# Mutating a minibinder against Skp

The target is the outer membrane chaperone Skp from Rhodobacterales.

Target sequence: MRAALLAVLIGLGAPLGAQDAPARQPTVGPLVAPSGVLIIDSERMFSESAFGRRVAETLRRQTEDLAAENRRIEADLTEEERSLTERRPGMDVDQFRTEAEAFDAKVQEIRIAQDAKERALQQASNAERDSFLRQVQPVLGGLMSERGATVILDRRAVFLGTTAADITDLAIAAIDAAIGSGEAAE

Starting binder sequence: MRRRRNRKEERVAEELIEYAEEIEEEDPDAESVEDAIMLLIIKARILMGPDAENSEVVRELALLRDYGYDVKNMTFGDLLDFLRDLLRRFRRRR

The predicted pose of the binder on its target:
């Protein structure tokens, strides 16, 4: 990523006719007075970034895979229960009760394991969002420096602001250029 | 939410009634009612899946198994009446 030094370097080594007092004009970066405050819609910044779109797609795919696994497990458990029911007339009462209790415990253990997998998917998604927030800080810092701002406010914290202060679209583009989807080549 | 789970409980109660009728057809004596209760609990847990921990159907059947008065003398008719009462409770909540 290139540092946005462009705004400061207007004065070039141009000829003095062009270089006299004008080359030394104040290099007040913005041609518009800086506000010192920028606004970002943090939700759009994540969701519309390549990073955020990858995270959402990964979660969707993994959720679908877990749902398919759950359907296979249900089918297997249903078949196992049917087998127990068919064998019941040939079992003495204590044998049946022992096998039924063991199978019920197995069903409960499987449910606990599958619930844990669902929680792990959510935790992984949350960790990706946290990683995104850490990785965008230098990019946002660069944008603040370029615009002479000292603070970026979340849009939800702003009662009223102009569109000139909102850098959401600019931030998304800069973030995508800097970190892409966040997916390593591996 | 509560409406989605109630609809699921209703469907499960309907399936359990059918399943209990199938078990009765195979073996109608009183000893098979205790076995049927165990099979119904297992089937309900499988059908309820993630919702089984909070399932009224699963809880009521477990209470019947553990604390039901004189389960050994219970008939399939009694068991079916129990299940139909649960189904009526869910249908009234719709």
């Amino acid at each position: 990523m290139r540092a946005a030094l462009l705004a400061v370097l207007i004065g070039l080594g141009a000829p003095l006719g062009a270089q006299d007092a004008p080359a030394r004009q104040p290099t007040v970066g913005p041609l518009v007075a800086p506000s010192g405050v920028l606004i970002i819609d943090s939700e759009r910044m994540f969701s519309e970034s390549a990073f955020g779109r990858r995270v959402a797609e990964t979660l969707r795919r993994q959720t679908e895979d877990l749902a398919a696994e759950n359907r296979r497990i249900e089918a297997d458990l249903t078949e196992e229960e049917r087998s127990l029911t068919e064998r019941r007339p040939g079992m003495d009462v204590d044998q049946f009760r022992t096998e039924a209790e063991a199978f019920d415990a197995k069903v409960q253990e499987i449910r606990i394991a599958q619930d844990a997998k669902e929680r792990a998917l959510q935790q992984a998604s949350n960790a990706e969002r946290d990683s995104f927030l850490r990785q965008v800080q230098p990019v946002l810092g660069g944008l603040m420096s370029e615009r002479g701002a000292t603070v970026i406010l979340d849009r939800r914290a702003v009662f009223l602001g102009t569109t000139a202060a909102d850098i959401t679209d600019l931030a998304i583009a800069a973030i995508d250029a800097a970190i892409g989807s966040g997916e390593a080549a591996e | 939410m509560r409406r989605r789970r109630n609809r699921k409980e209703e469907r499960v109660a309907e399936e359990l009634i059918e399943y209990a009728e199938e078990i009765e057809e195979e073996d109608p004596d009183a000893e098979s009612v205790e076995d049927a209760i165990m099979l119904l609990i297992i089937k309900a847990r499988i059908l309820m899946g993630p919702d089984a921990e909070n399932s009224e159907v699963v809880r009521e059947l477990a209470l019947l198994r553990d604390y039901g008065y004189d389960v050994k003398n219970m008939t399939f008719g009694d068991l079916l009446d129990f299940l139909r009462d649960l189904l009526r409770r869910f249908r009234r909540r719709r």

Every structure here is predicted, and every binding outcome is computed from those structures rather than measured.

## I42→R and I46→V

Problem: On binder helix 2, I42 rests against target A100, F103 and D104, and I46 against L77, E81, F103 and V107. What do arginine at 42 and valine at 46 do?

Solution: Predicted binding is much weaker, with no reliable docking. Burying a charge and trimming a hydrophobic side chain could both disrupt packing around target F103.

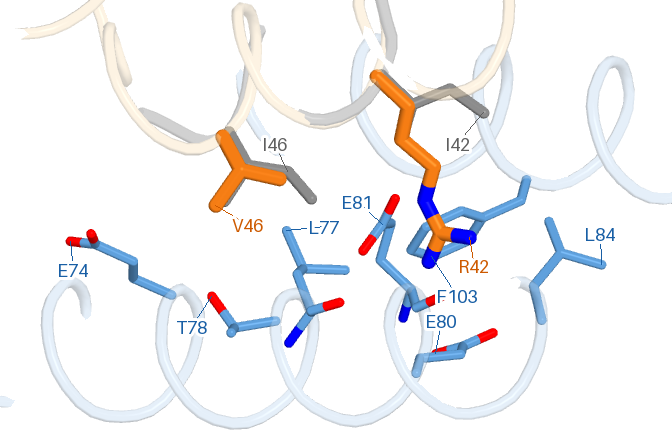
I42→R and I46→V overlaid on the earlier pose, with old side chains gray, new ones orange and target residues, including L77, E81 and F103, blue. Dashes in these pictures mark polar contacts in a single prediction; only those that persist from model to model count as bonds in the text.

## M38→P and E53→K

Problem: Binder M38, in helix 2, lies against target R97, while loop residue E53 forms a salt bridge with target R111. How does this mutant fare?

Solution: It ranks far worse. P38 holds no lasting contact and K53 only grazes target D115. Proline may distort the helix, and target R111 may repel lysine.

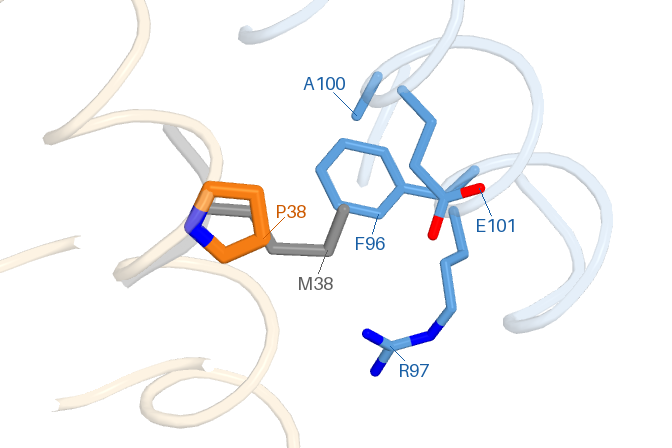
M38→P near target F96, R97, A100 and E101.

## D27→K and A52→I

Problem: In the binder's loops, D27 forms a salt bridge with target R88, and A52 brushes target R111. What follows from lysine and isoleucine here?

Solution: Predicted affinity falls sharply. I52 settles against R111, but K27 hardly reaches target R88 and P89. Placing a positive charge beside R88 plausibly outweighs the added packing.

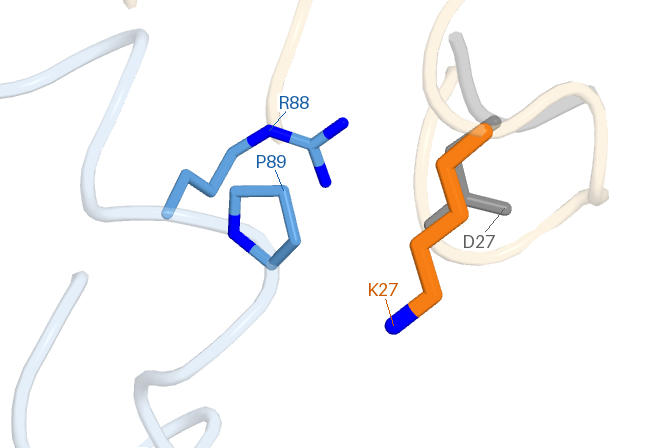
D27→K beside target R88 and P89.

## I42→N

Problem: Binder I42 contacts target A100, F103 and D104 from helix 2. What happens with the similarly sized asparagine?

Solution: Predicted binding is greatly reduced, and the binder's placement becomes uncertain. This single mutation suggests that position 42 needs hydrophobic character, consistent with the arginine mutant.

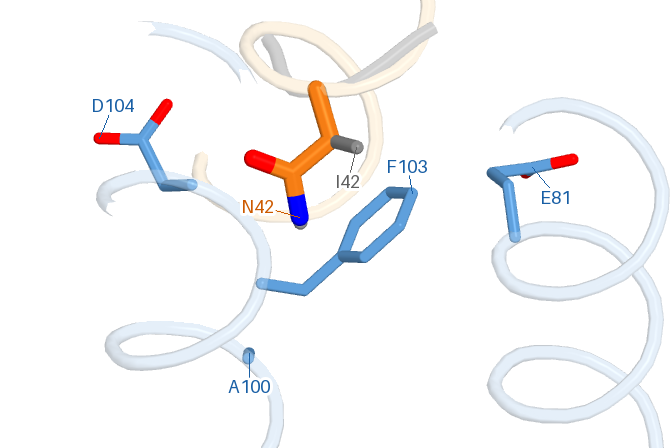
I42→N among target E81, A100, F103 and D104.

## D35→L

Problem: In binder helix 2, D35 touches target F96 and R88, pairing with the latter's charge. How does leucine compare?

Solution: The mutant ranks worse. L35 meets target V93 and F96, but this nonpolar contact apparently cannot repay the lost salt bridge. Binder Y19 also stops packing against target E81.

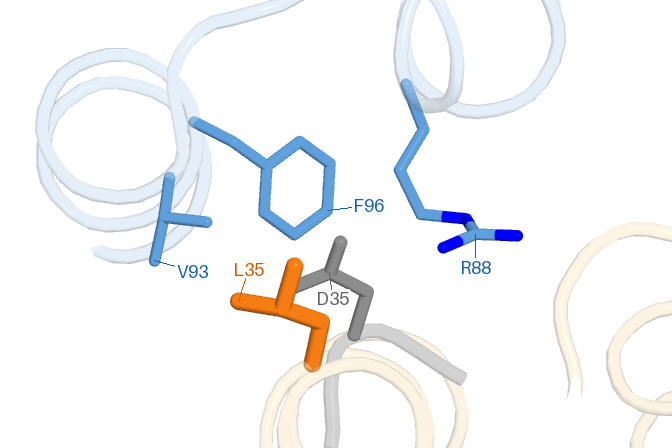
D35→L with target R88, V93 and F96.

## K43→H and P50→E

Problem: Binder K43, in helix 2, forms a salt bridge with target E81, and loop residue P50 skims target R111 and D115. Do these mutations matter?

Solution: Predicted binding is essentially unchanged, so the starting design remains the running best. H43 packs against and hydrogen-bonds to E81, perhaps compensating for the salt bridge. E50 approaches the like-charged target E118 without evident net cost.

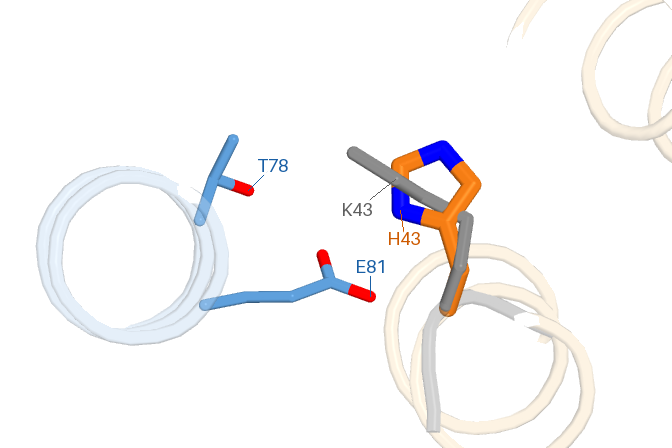
K43→H next to target T78 and E81.

## R45→V

Problem: From binder helix 2, R45 lies along target D104 and Q108 and forms a salt bridge with D104. What does valine do?

Solution: It is expected to reduce affinity substantially. V45 makes only glancing contact with target V107 and Q108, so this short, branched side chain probably lacks the necessary reach.

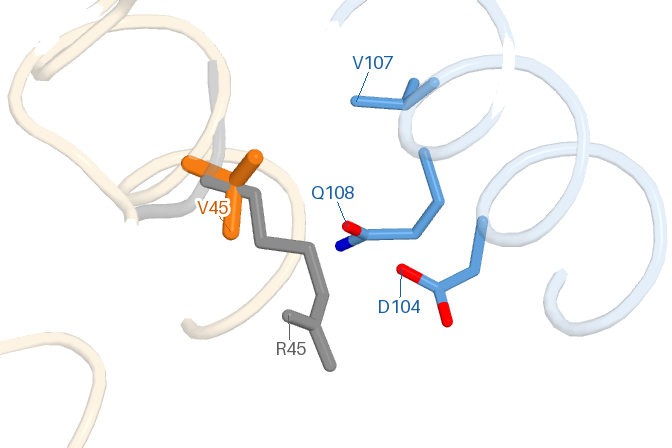
R45→V facing target D104, V107 and Q108.

## K43→L and R45→Q

Problem: Binder helix 2 residues K43 and R45 pair with target E81 and D104, respectively. What if both become neutral?

Solution: Predicted binding is far weaker, and no dependable pose emerges. Leucine may leave E81 without a polar partner, though the two mutations' effects cannot be separated.

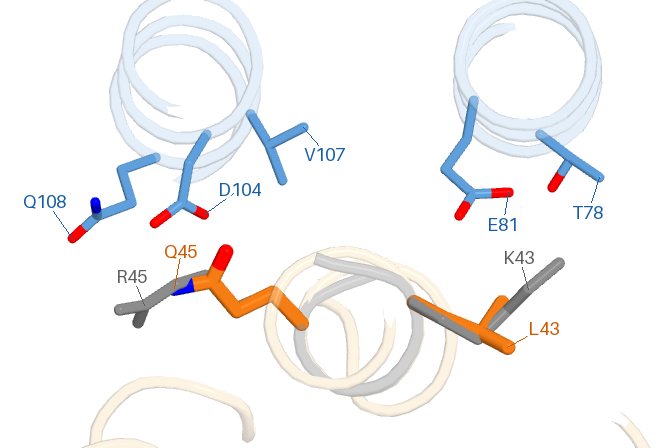
K43→L and R45→Q overlaid on the earlier pose, near target E81, D104 and Q108.

## D27→W

Problem: Binder loop residue D27 pairs with target R88. What happens when a large aromatic replaces it?

Solution: Predicted affinity rises, and this mutant becomes the running best. W27 spreads across target T85, R88, P89 and F96 and hydrogen-bonds to the T85 backbone. The broad ring likely buries enough surface to outweigh the lost salt bridge.

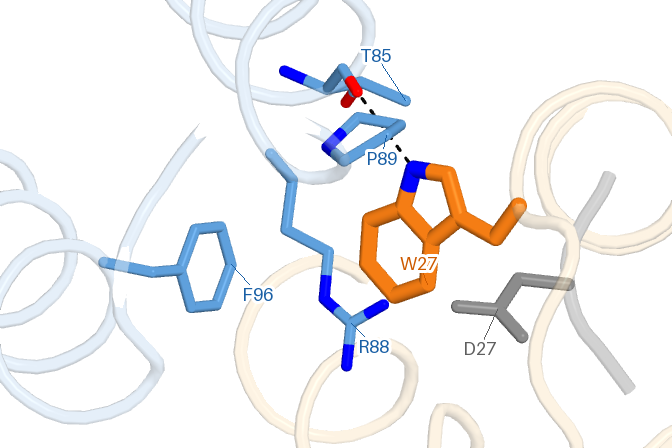
D27→W with target T85, R88, P89 and F96.

## D29→T and R45→Y

Problem: In the new running best, binder loop residue D29 pairs with target R88, while R45 contacts target D104 and Q108. How do threonine and tyrosine fare?

Solution: The mutant ranks about the same and is set aside. T29 loses steady contact, whereas Y45 leans on target V107, Q108 and R111. Aromatic packing may offset the missing salt bridges.

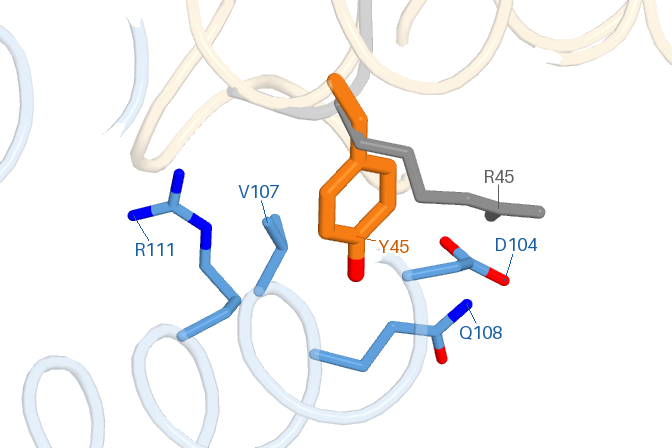
R45→Y near target D104, V107, Q108 and R111.

## D35→R and P50→K

Problem: Binder D35 now forms salt bridges with target R88 and R97, and P50 lightly touches target R111 and D115. What if both turn positive?

Solution: Predicted affinity falls steeply, leaving no convincing complex. Repulsion between R35 and the target arginines is a likely cause, although K50 may contribute.

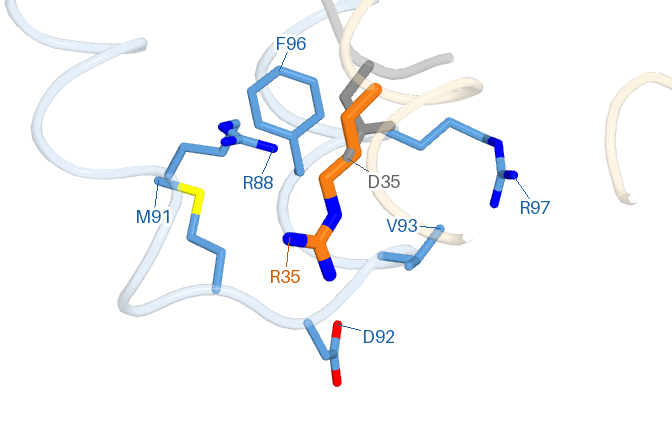
D35→R near target R88, F96 and R97.

## Y19→L and D35→E

Problem: Y19, in binder helix 1, hydrogen-bonds to target E81 and T85, while binder D35 contacts target R88, F96 and R97. What do leucine and glutamate change?

Solution: Predicted binding holds roughly level, and neither mutation is kept. L19 scarcely contacts the target, while E35 retains F96 and the R97 salt bridge. Preserving the negative charge seems to matter more than the tyrosine's hydrogen bonds.

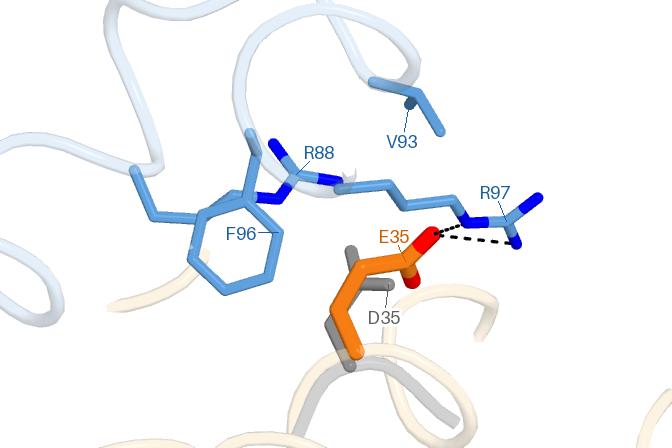
D35→E with target R88, V93, F96 and R97.

## L47→F

Problem: Binder L47, in helix 2, just brushes target E74. What does a larger ring do?

Solution: Predicted affinity hardly moves, and the running best stands. F47 also only grazes E74, suggesting a peripheral position.

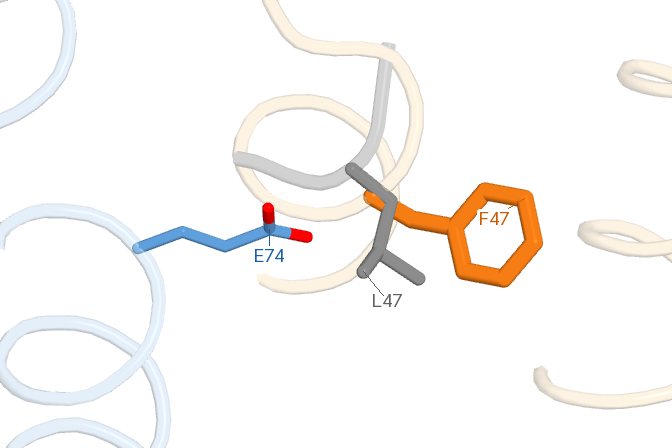
L47→F beside target E74.

## W27→Y and I46→Y

Problem: Binder loop residue W27 covers target T85, R88, P89 and F96, while I46 in helix 2 meets target E74, L77, F103 and V107. What if both become tyrosine?

Solution: The mutant ranks far worse and cannot be placed reliably. Tyrosine may crowd the site at 46 or fail to reproduce tryptophan's fit at 27.

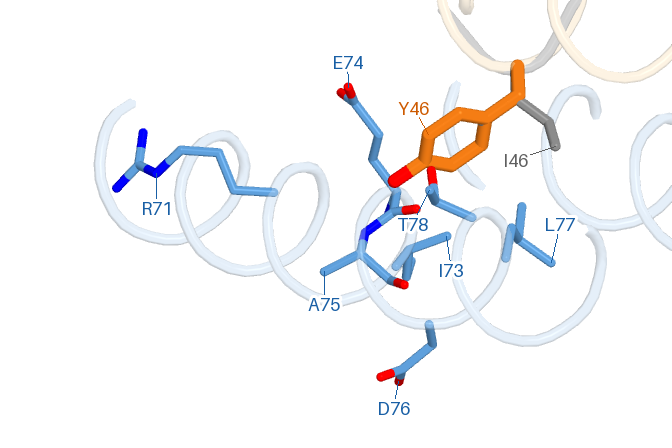
I46→Y overlaid on the earlier pose, near target E74, L77 and T78.

## L39→E and R45→H

Problem: On binder helix 2, L39 sits against target T85 and F96, and R45 against target D104 and Q108. How do glutamate and histidine compare?

Solution: Predicted binding is greatly reduced, with no trustworthy pose. Burying a carboxylate beside F96 is probably costly, but histidine's share is unknown.

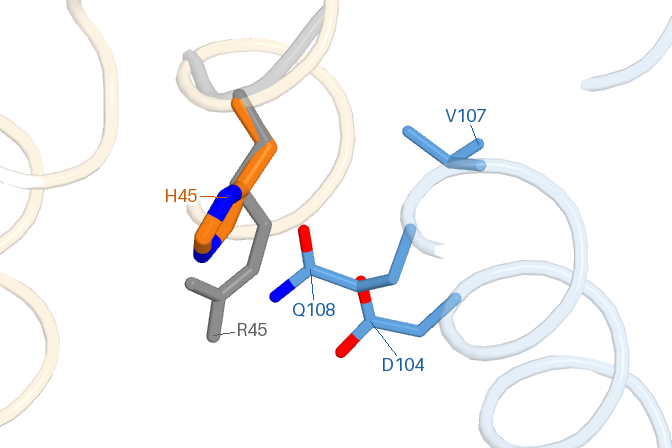
R45→H overlaid on the earlier pose, near target D104, V107 and Q108.

## G49→R

Problem: Binder loop residue G49 hydrogen-bonds through its backbone to target R111. What does adding an arginine side chain do?

Solution: Predicted binding is about unchanged, so glycine stays. R49 hydrogen-bonds to target N70, lies against R111 and forms salt bridges with D115 and E118, while binder I42 loses contact with target A100. These contacts do not readily explain the flat outcome.

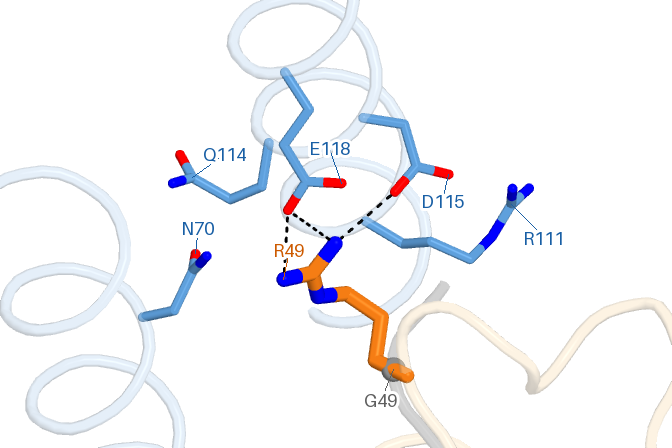
G49→R among target N70, R111, D115 and E118.

## R45→E and P50→S

Problem: Binder R45, in helix 2, pairs with target D104 and touches Q108, while loop residue P50 skims target R111 and D115. What comes of a charge reversal plus serine?

Solution: Predicted binding is improved, and both mutations join the running best. E45 hydrogen-bonds to Q108 despite sitting near the negative D104, and S50 only brushes D115. The hydrogen bond or a more flexible loop may help, but the contacts leave the gain largely unexplained, and neither mutation is tested alone.

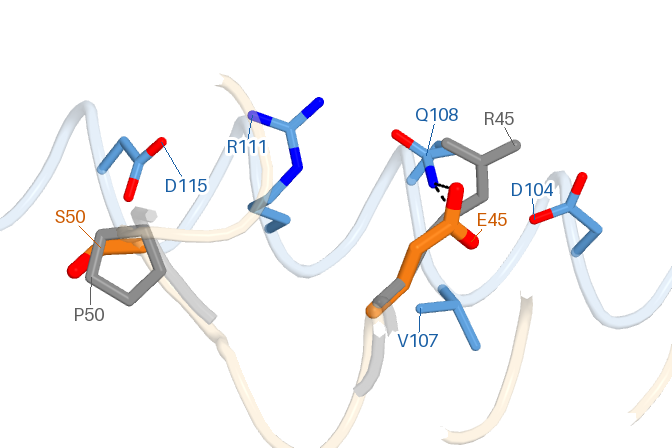
R45→E and P50→S near target D104, Q108, R111 and D115.

## What the predictions favor

The overall best design carries D27→W, R45→E and P50→S. It ranks far better than the start, and its interface is predicted with confidence.

Final binder sequence: MRRRRNRKEERVAEELIEYAEEIEEEWPDAESVEDAIMLLIIKAEILMGSDAENSEVVRELALLRDYGYDVKNMTFGDLLDFLRDLLRRFRRRR

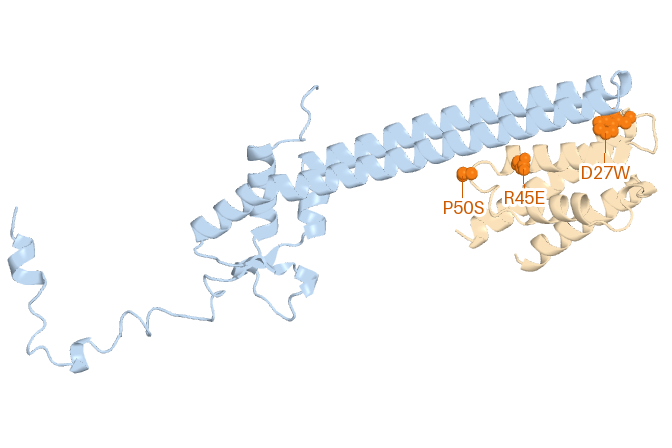
The final complex, with the target pale blue, the binder pale orange and side chains that differ from the start as orange spheres.

The predictions favor a hydrophobic stripe on binder helix 2, with L39 against target F96, I42 against F103, and I46 against L77 and V107. Tryptophan at binder position 27 extends this surface toward target P89. Beside the stripe, they favor an acid at 35 facing target R88 and R97, and a polar partner at 43 for target E81. Position 45 appears to need reach toward target Q108 more than a particular charge: arginine, tyrosine and glutamate are all accommodated, though glutamine and histidine appear only in poorly ranked double mutants.

The clearest things to avoid are a polar residue at 42, loss of the acid at 35 and valine at 45. Double mutants also caution against positive charge at 27, 35 or 53, proline at 38, an acid at 39, and resizing I46.